# Mutating a minibinder against a FeoA domain protein

The target is a FeoA domain protein from Corynebacterium durum.

Target sequence: MGANAHSMDDFPLITVPIGNECVLSPINSDLIAPDIKRRLAELGLRPGVHVSVVQKTSGGGRVIRIHNTRYALDRRTASSIKVHSVKTGGEQ

Starting 64-residue minibinder: MSRKEELIERVRKYGRLVEKKFGGKGPMYFIPPSFKRPVNVEEADSLSEEELEDLERFLKEILQ

The site centers on the target strand T69–L73, which pairs with a binder strand through backbone hydrogen bonds. Around it lie a target helix bearing R39, L40 and L43, and strands carrying Q55, T57 and V63.

Every structure and outcome here is computed by a model, and no binding has been measured.

## Trial 1: M28E

Problem: The binder's loop residue M28 rests against target V63 and R70. If built, would M28E beat the starting design at binding?

Solution: Most likely, yes. E28 is predicted to form a salt bridge with target R70 and to hydrogen-bond to its backbone through both side chain and main chain. A polar group that reaches the strand's backbone probably suits this spot. M28E is carried forward.

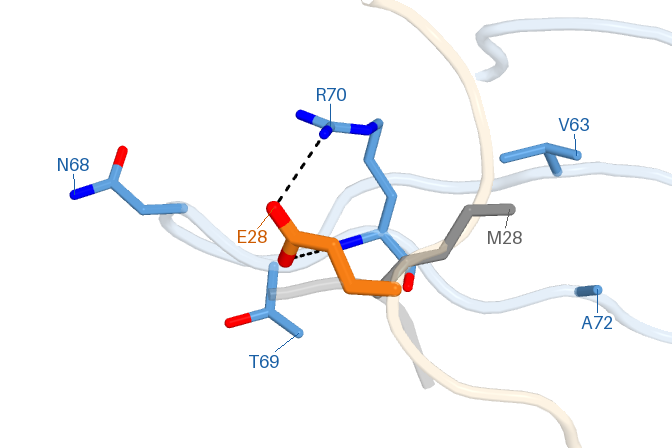
M28E near target V63, R70 and A72, with the old side chain gray, the new one orange and target residues blue. The close-ups each come from a single predicted structure, whose polar contacts are dashed; the description keeps to bonds found in a majority of the models.

## Trial 2: K25Y

Problem: K25, in the same binder loop, only grazes target V54 and R70. How does K25Y look for binding?

Solution: Unremarkable, with predicted binding about unchanged. Tyrosine also merely brushes the target, which may be why it adds nothing. K25 stays.

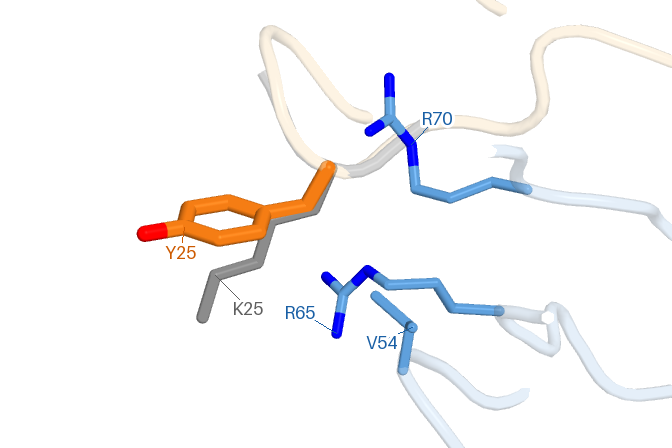
K25Y beside target V54, R65 and R70.

## Trial 3: P38K

Problem: The binder's loop residue P38 sits against target L43 and Y71. Does the P38K variant hold on more tightly?

Solution: Seemingly not; its modelled grip loosens. Lysine keeps target L43 but loses Y71, suggesting that this greasy patch prefers a compact, nonpolar ring.

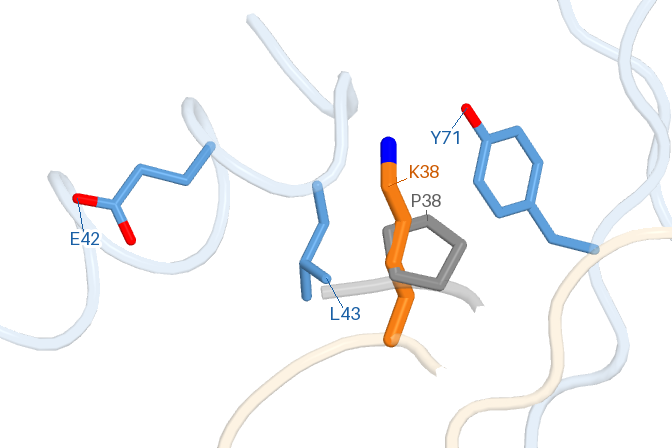
P38K with target E42, L43 and Y71.

## Trial 4: I62Y

Problem: I62, in the binder's third helix, touches target T57. Would I62Y count as affinity-maturing?

Solution: No, it erodes predicted affinity. Tyrosine keeps that contact, adds target V63 and A72, and hydrogen-bonds to the target's R62 backbone. However, binder E28 loses its side-chain bond to the target backbone, which may outweigh those gains.

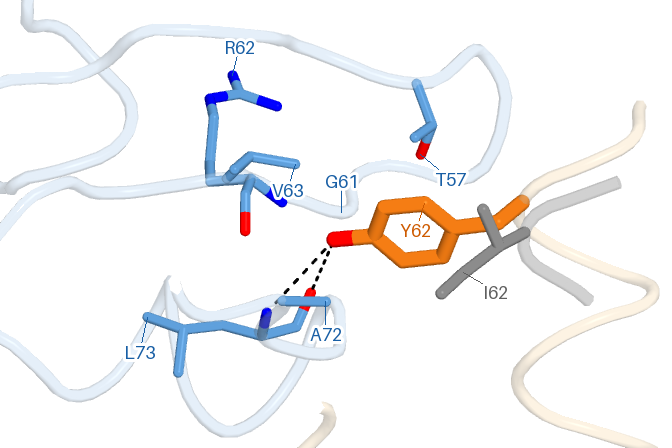
I62Y among target T57, R62, V63 and A72.

## Trial 5: P33H

Problem: The binder's loop residue P33 leans on target D74. Would P33H help or hurt the interaction?

Solution: Hurt, the model predicts. H33 touches target R76 and makes backbone hydrogen bonds to R39 and D74, but several links to target R70 disappear. Proline's rigidity may help keep the neighboring strand aligned.

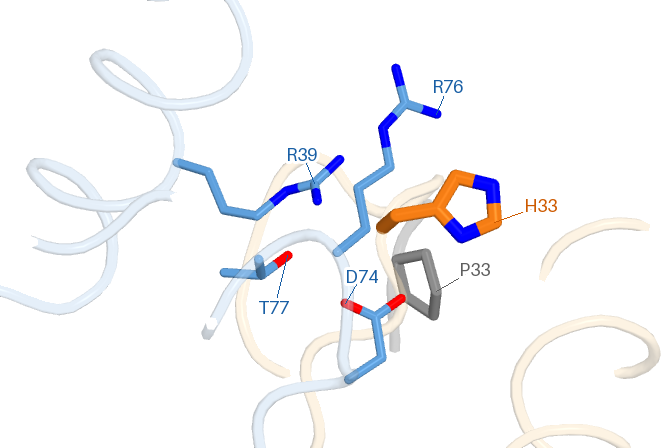
P33H near target R39, D74 and R76.

## Trial 6: K21N

Problem: K21, in the binder's first helix, hydrogen-bonds to target S58. Would a K21N variant outbind the best design so far?

Solution: Probably not; it is expected to fall short. Asparagine finds no lasting contact, likely because it is too short to span the gap.

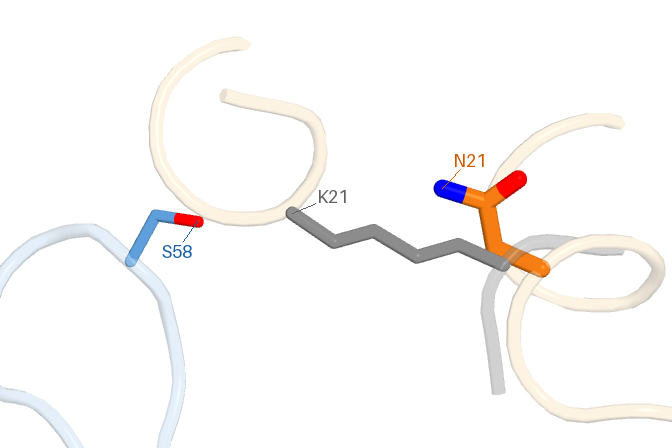
K21N and target S58.

## Trial 7: P27W

Problem: The binder's loop residue P27 nestles against target V63, Y71 and A72. How does binding look with P27W?

Solution: Poor; computed binding deteriorates. Tryptophan meets target V63 and R70, but the binder shifts and its E28 salt bridge breaks. The large ring probably cannot fit where proline does.

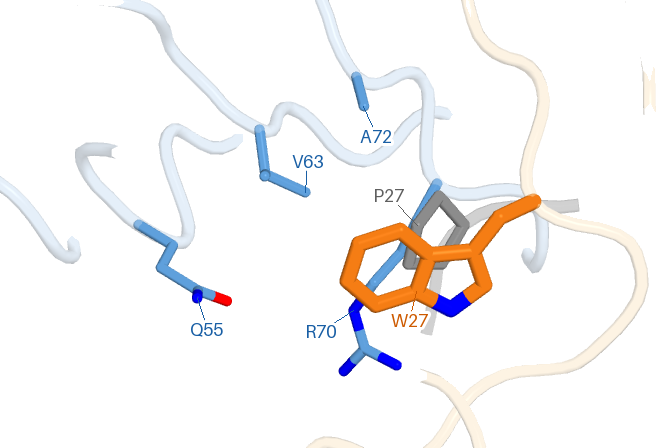
P27W near target V63, R70 and A72, with the old binder overlaid on the new pose.

## Trial 8: F35Q

Problem: The backbone of binder loop residue F35 hydrogen-bonds to target R39. Does F35Q tighten the hold?

Solution: Apparently not; the predicted hold weakens. Q35 has no stable contact, and binder E28 loses its salt bridge. Since the original bond comes from the backbone, phenylalanine may act by shaping the loop.

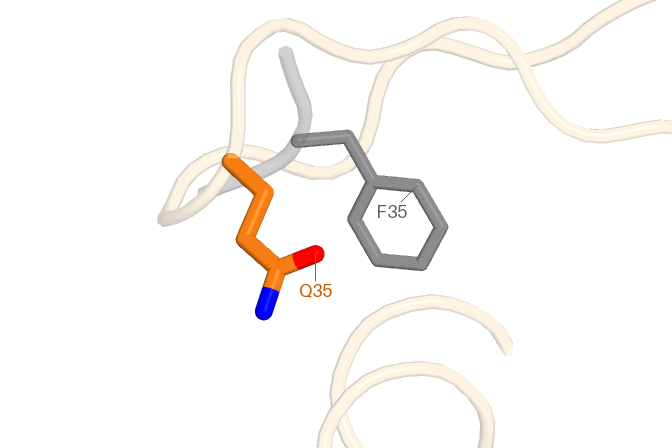
F35Q, with the old binder overlaid on the new pose and no target residue close enough to draw.

## Trial 9: L63F

Problem: L63, in the binder's third helix, scarcely reaches target S58. Would L63F mature affinity?

Solution: No, predicted affinity stays about flat. Phenylalanine makes no persistent contact, so this position probably lies outside the working interface. L63 stays.

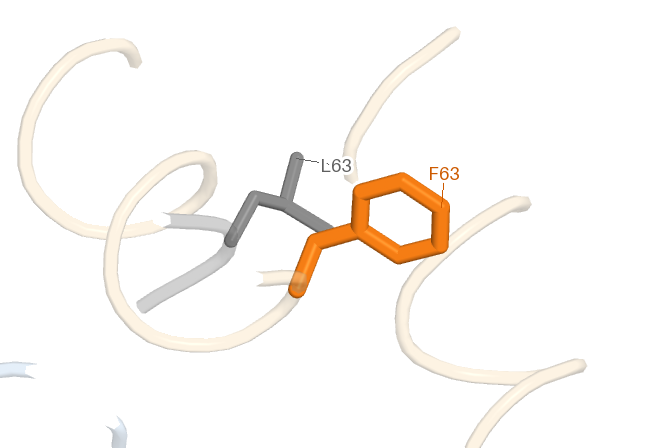
L63F, with no target residue near enough to show.

## Trial 10: F22R

Problem: F22, in the binder's first helix, lies against target Q55. Is F22R a help or a hindrance?

Solution: A hindrance, by prediction. Arginine hydrogen-bonds to target Q55 but brings a positive charge near target R70, whose salt bridge to binder E28 disappears. Repulsion is a plausible cause.

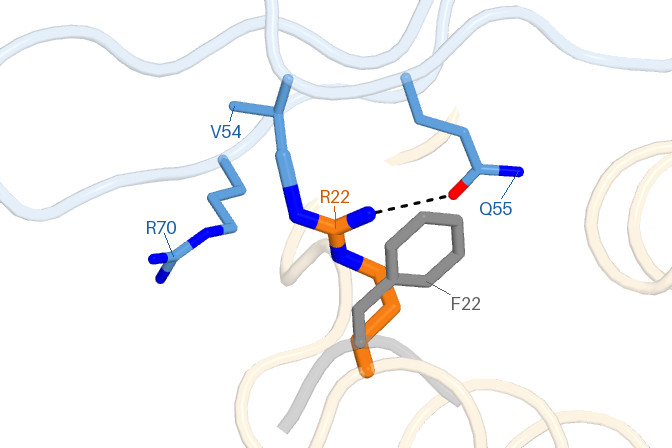
F22R near target V54, Q55 and R70, with the old binder overlaid on the new pose.

## Trial 11: F58Y

Problem: F58, in the binder's third helix, covers target A72, L73 and D74. If made, would F58Y beat the best design so far?

Solution: Probably not; predicted binding falls far short. Tyrosine keeps these contacts and hydrogen-bonds to the same residues' backbone, while binder E28 and P33 each lose a contact. Burying a hydroxyl may cost more than its bonds repay.

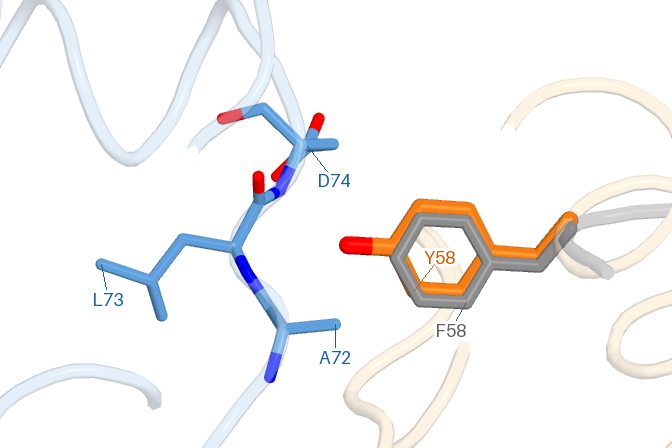
F58Y against target A72, L73 and D74.

## Trial 12: R37P

Problem: The binder's loop residue R37 just skims target L43. What is the binding outlook for R37P?

Solution: Very poor; modelled binding deteriorates sharply. Proline contacts target I36 and R39, but the binder moves and loses bonds to target R70. Proline's restricted backbone may bend the loop unfavorably.

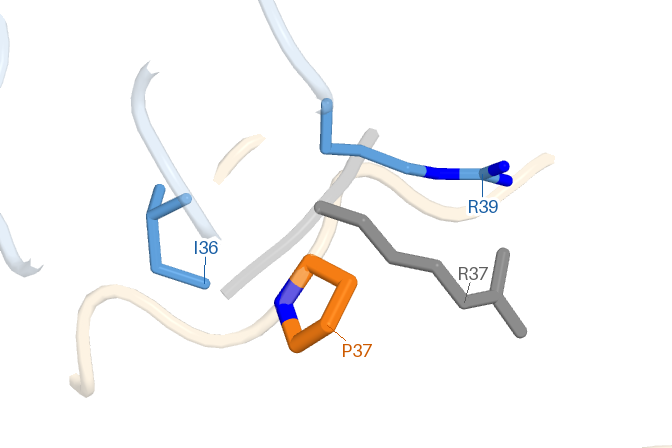
R37P beside target I36 and R39, with the old binder overlaid on the new pose.

## Trial 13: I62Q

Problem: Back in the third helix, binder I62 rests on target T57. Does the I62Q variant grip more tightly?

Solution: Seemingly not; its computed grip slackens. Glutamine still touches target T57, so the contacts do not explain the loss.

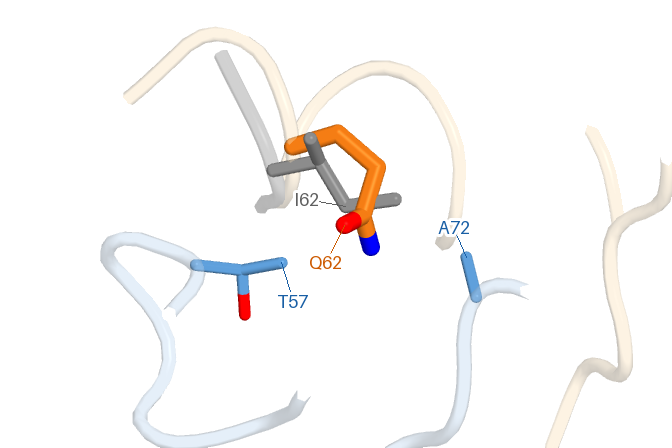
I62Q with target T57 and A72.

## Trial 14: G26L

Problem: The binder's loop residue G26 hydrogen-bonds through its backbone to target R70. Is G26L an affinity-maturing mutation?

Solution: No, predicted affinity drops steeply. Leucine makes no lasting contact, the binder repositions, and its E28 side chain lets go of target R70. The loop may need backbone angles that only glycine adopts easily.

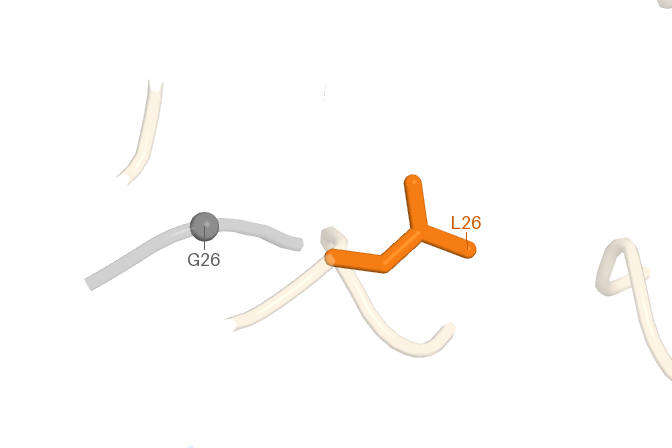
G26L, with the old binder overlaid on the new pose and no target residue within drawing range.

## Trial 15: F58V

Problem: The ring of binder helix residue F58 spans target A72, L73 and D74. Would F58V help or hurt?

Solution: Hurt, and badly, according to the model. Valine has no steady contact with the target, probably because it is too small to reach this patch.

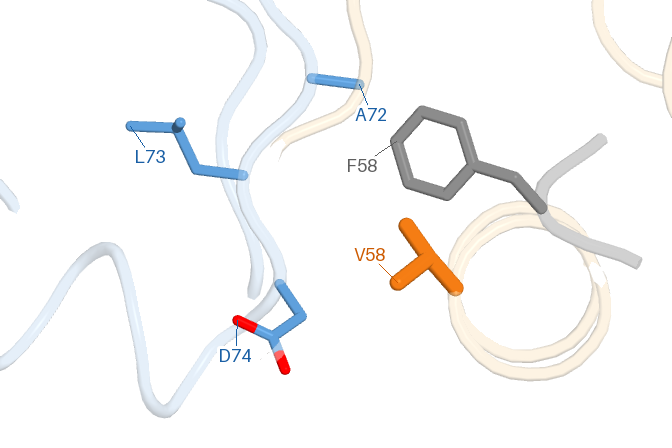
F58V with target A72, L73 and D74.

## Trial 16: E28Q

Problem: The binder's loop residue E28 holds target R70 through hydrogen bonds and a salt bridge. Would an E28Q variant outbind the best design so far?

Solution: Most likely, yes; predicted binding improves. Glutamine gives up the salt bridge but keeps the hydrogen bonds, adds one to the target's N68 backbone and touches T69. Its amide can both donate and accept hydrogen bonds, which seems to matter more here than charge. E28Q is carried forward.

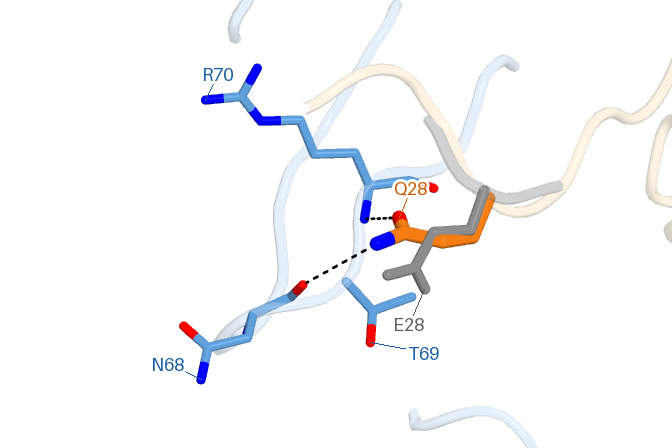
E28Q beside target N68, T69 and R70, with the old binder overlaid on the new pose.

## Trial 17: P33F

Problem: The binder's loop residue P33 still leans on target D74. How does P33F look for binding?

Solution: Very poor; predicted binding is far weaker. F33 touches target R76 and makes backbone bonds to D74 and T77, while binder F22, E61 and I62 lose contacts. As with histidine, replacing proline may unsettle distant parts of the interface.

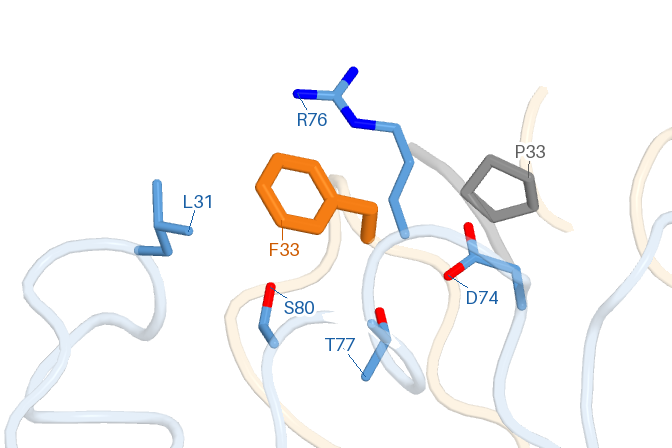
P33F near target D74, R76 and T77.

## Trial 18: F30M

Problem: F30, on the binder's strand, presses against target A72. Does F30M give a firmer hold?

Solution: Seemingly not; the modelled hold loosens. Methionine keeps that contact, but binder I31 loses its backbone pairing with target D74. The stiffer aromatic ring may steady the strand.

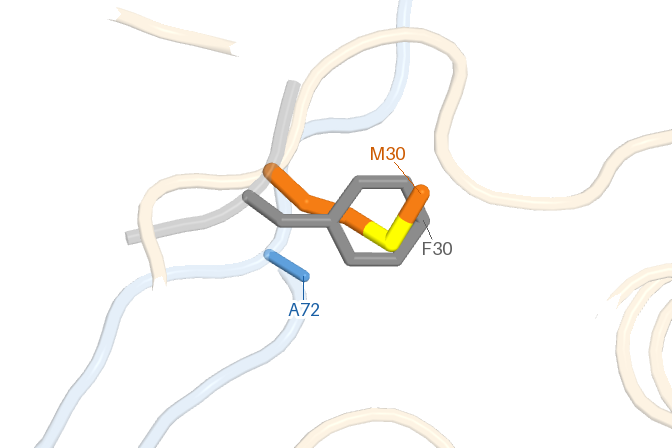
F30M against target A72.

## The resulting design

The best design overall differs from the start only by M28Q, reached through M28E and then E28Q. It is predicted to bind far better than the starting design, and its interface is modelled with confidence.

Final sequence: MSRKEELIERVRKYGRLVEKKFGGKGPQYFIPPSFKRPVNVEEADSLSEEELEDLERFLKEILQ

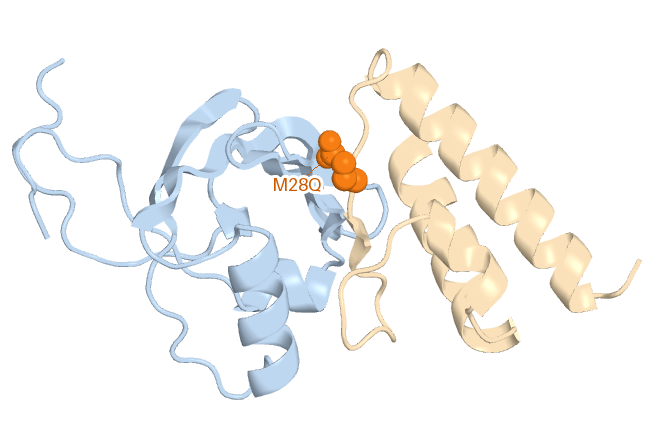
The final complex, with the target pale blue, the binder pale orange and the M28Q side chain as orange spheres.

## What this target wants

The predictions favor a binder whose residues 28–31 pair with the target backbone at R70, A72 and D74. Binder position 28 does best with a polar side chain that also bonds to the target backbone: glutamine leads, followed by glutamate, then methionine.

Around that pairing, they favor phenylalanine at binder positions 22, 30 and 58, proline at 27, 33 and 38, a long hydrogen-bond donor at 21 and isoleucine at 62. Binder G26, F35 and R37 are worth keeping too, probably for loop shape.

The models argue against positive charge near target R70, extra bulk at binder positions 26, 27 or 33, proline at 37, and either a hydroxyl or a small side chain at 58. They also caution against judging a mutation by its new contacts alone, since local gains often come with losses elsewhere.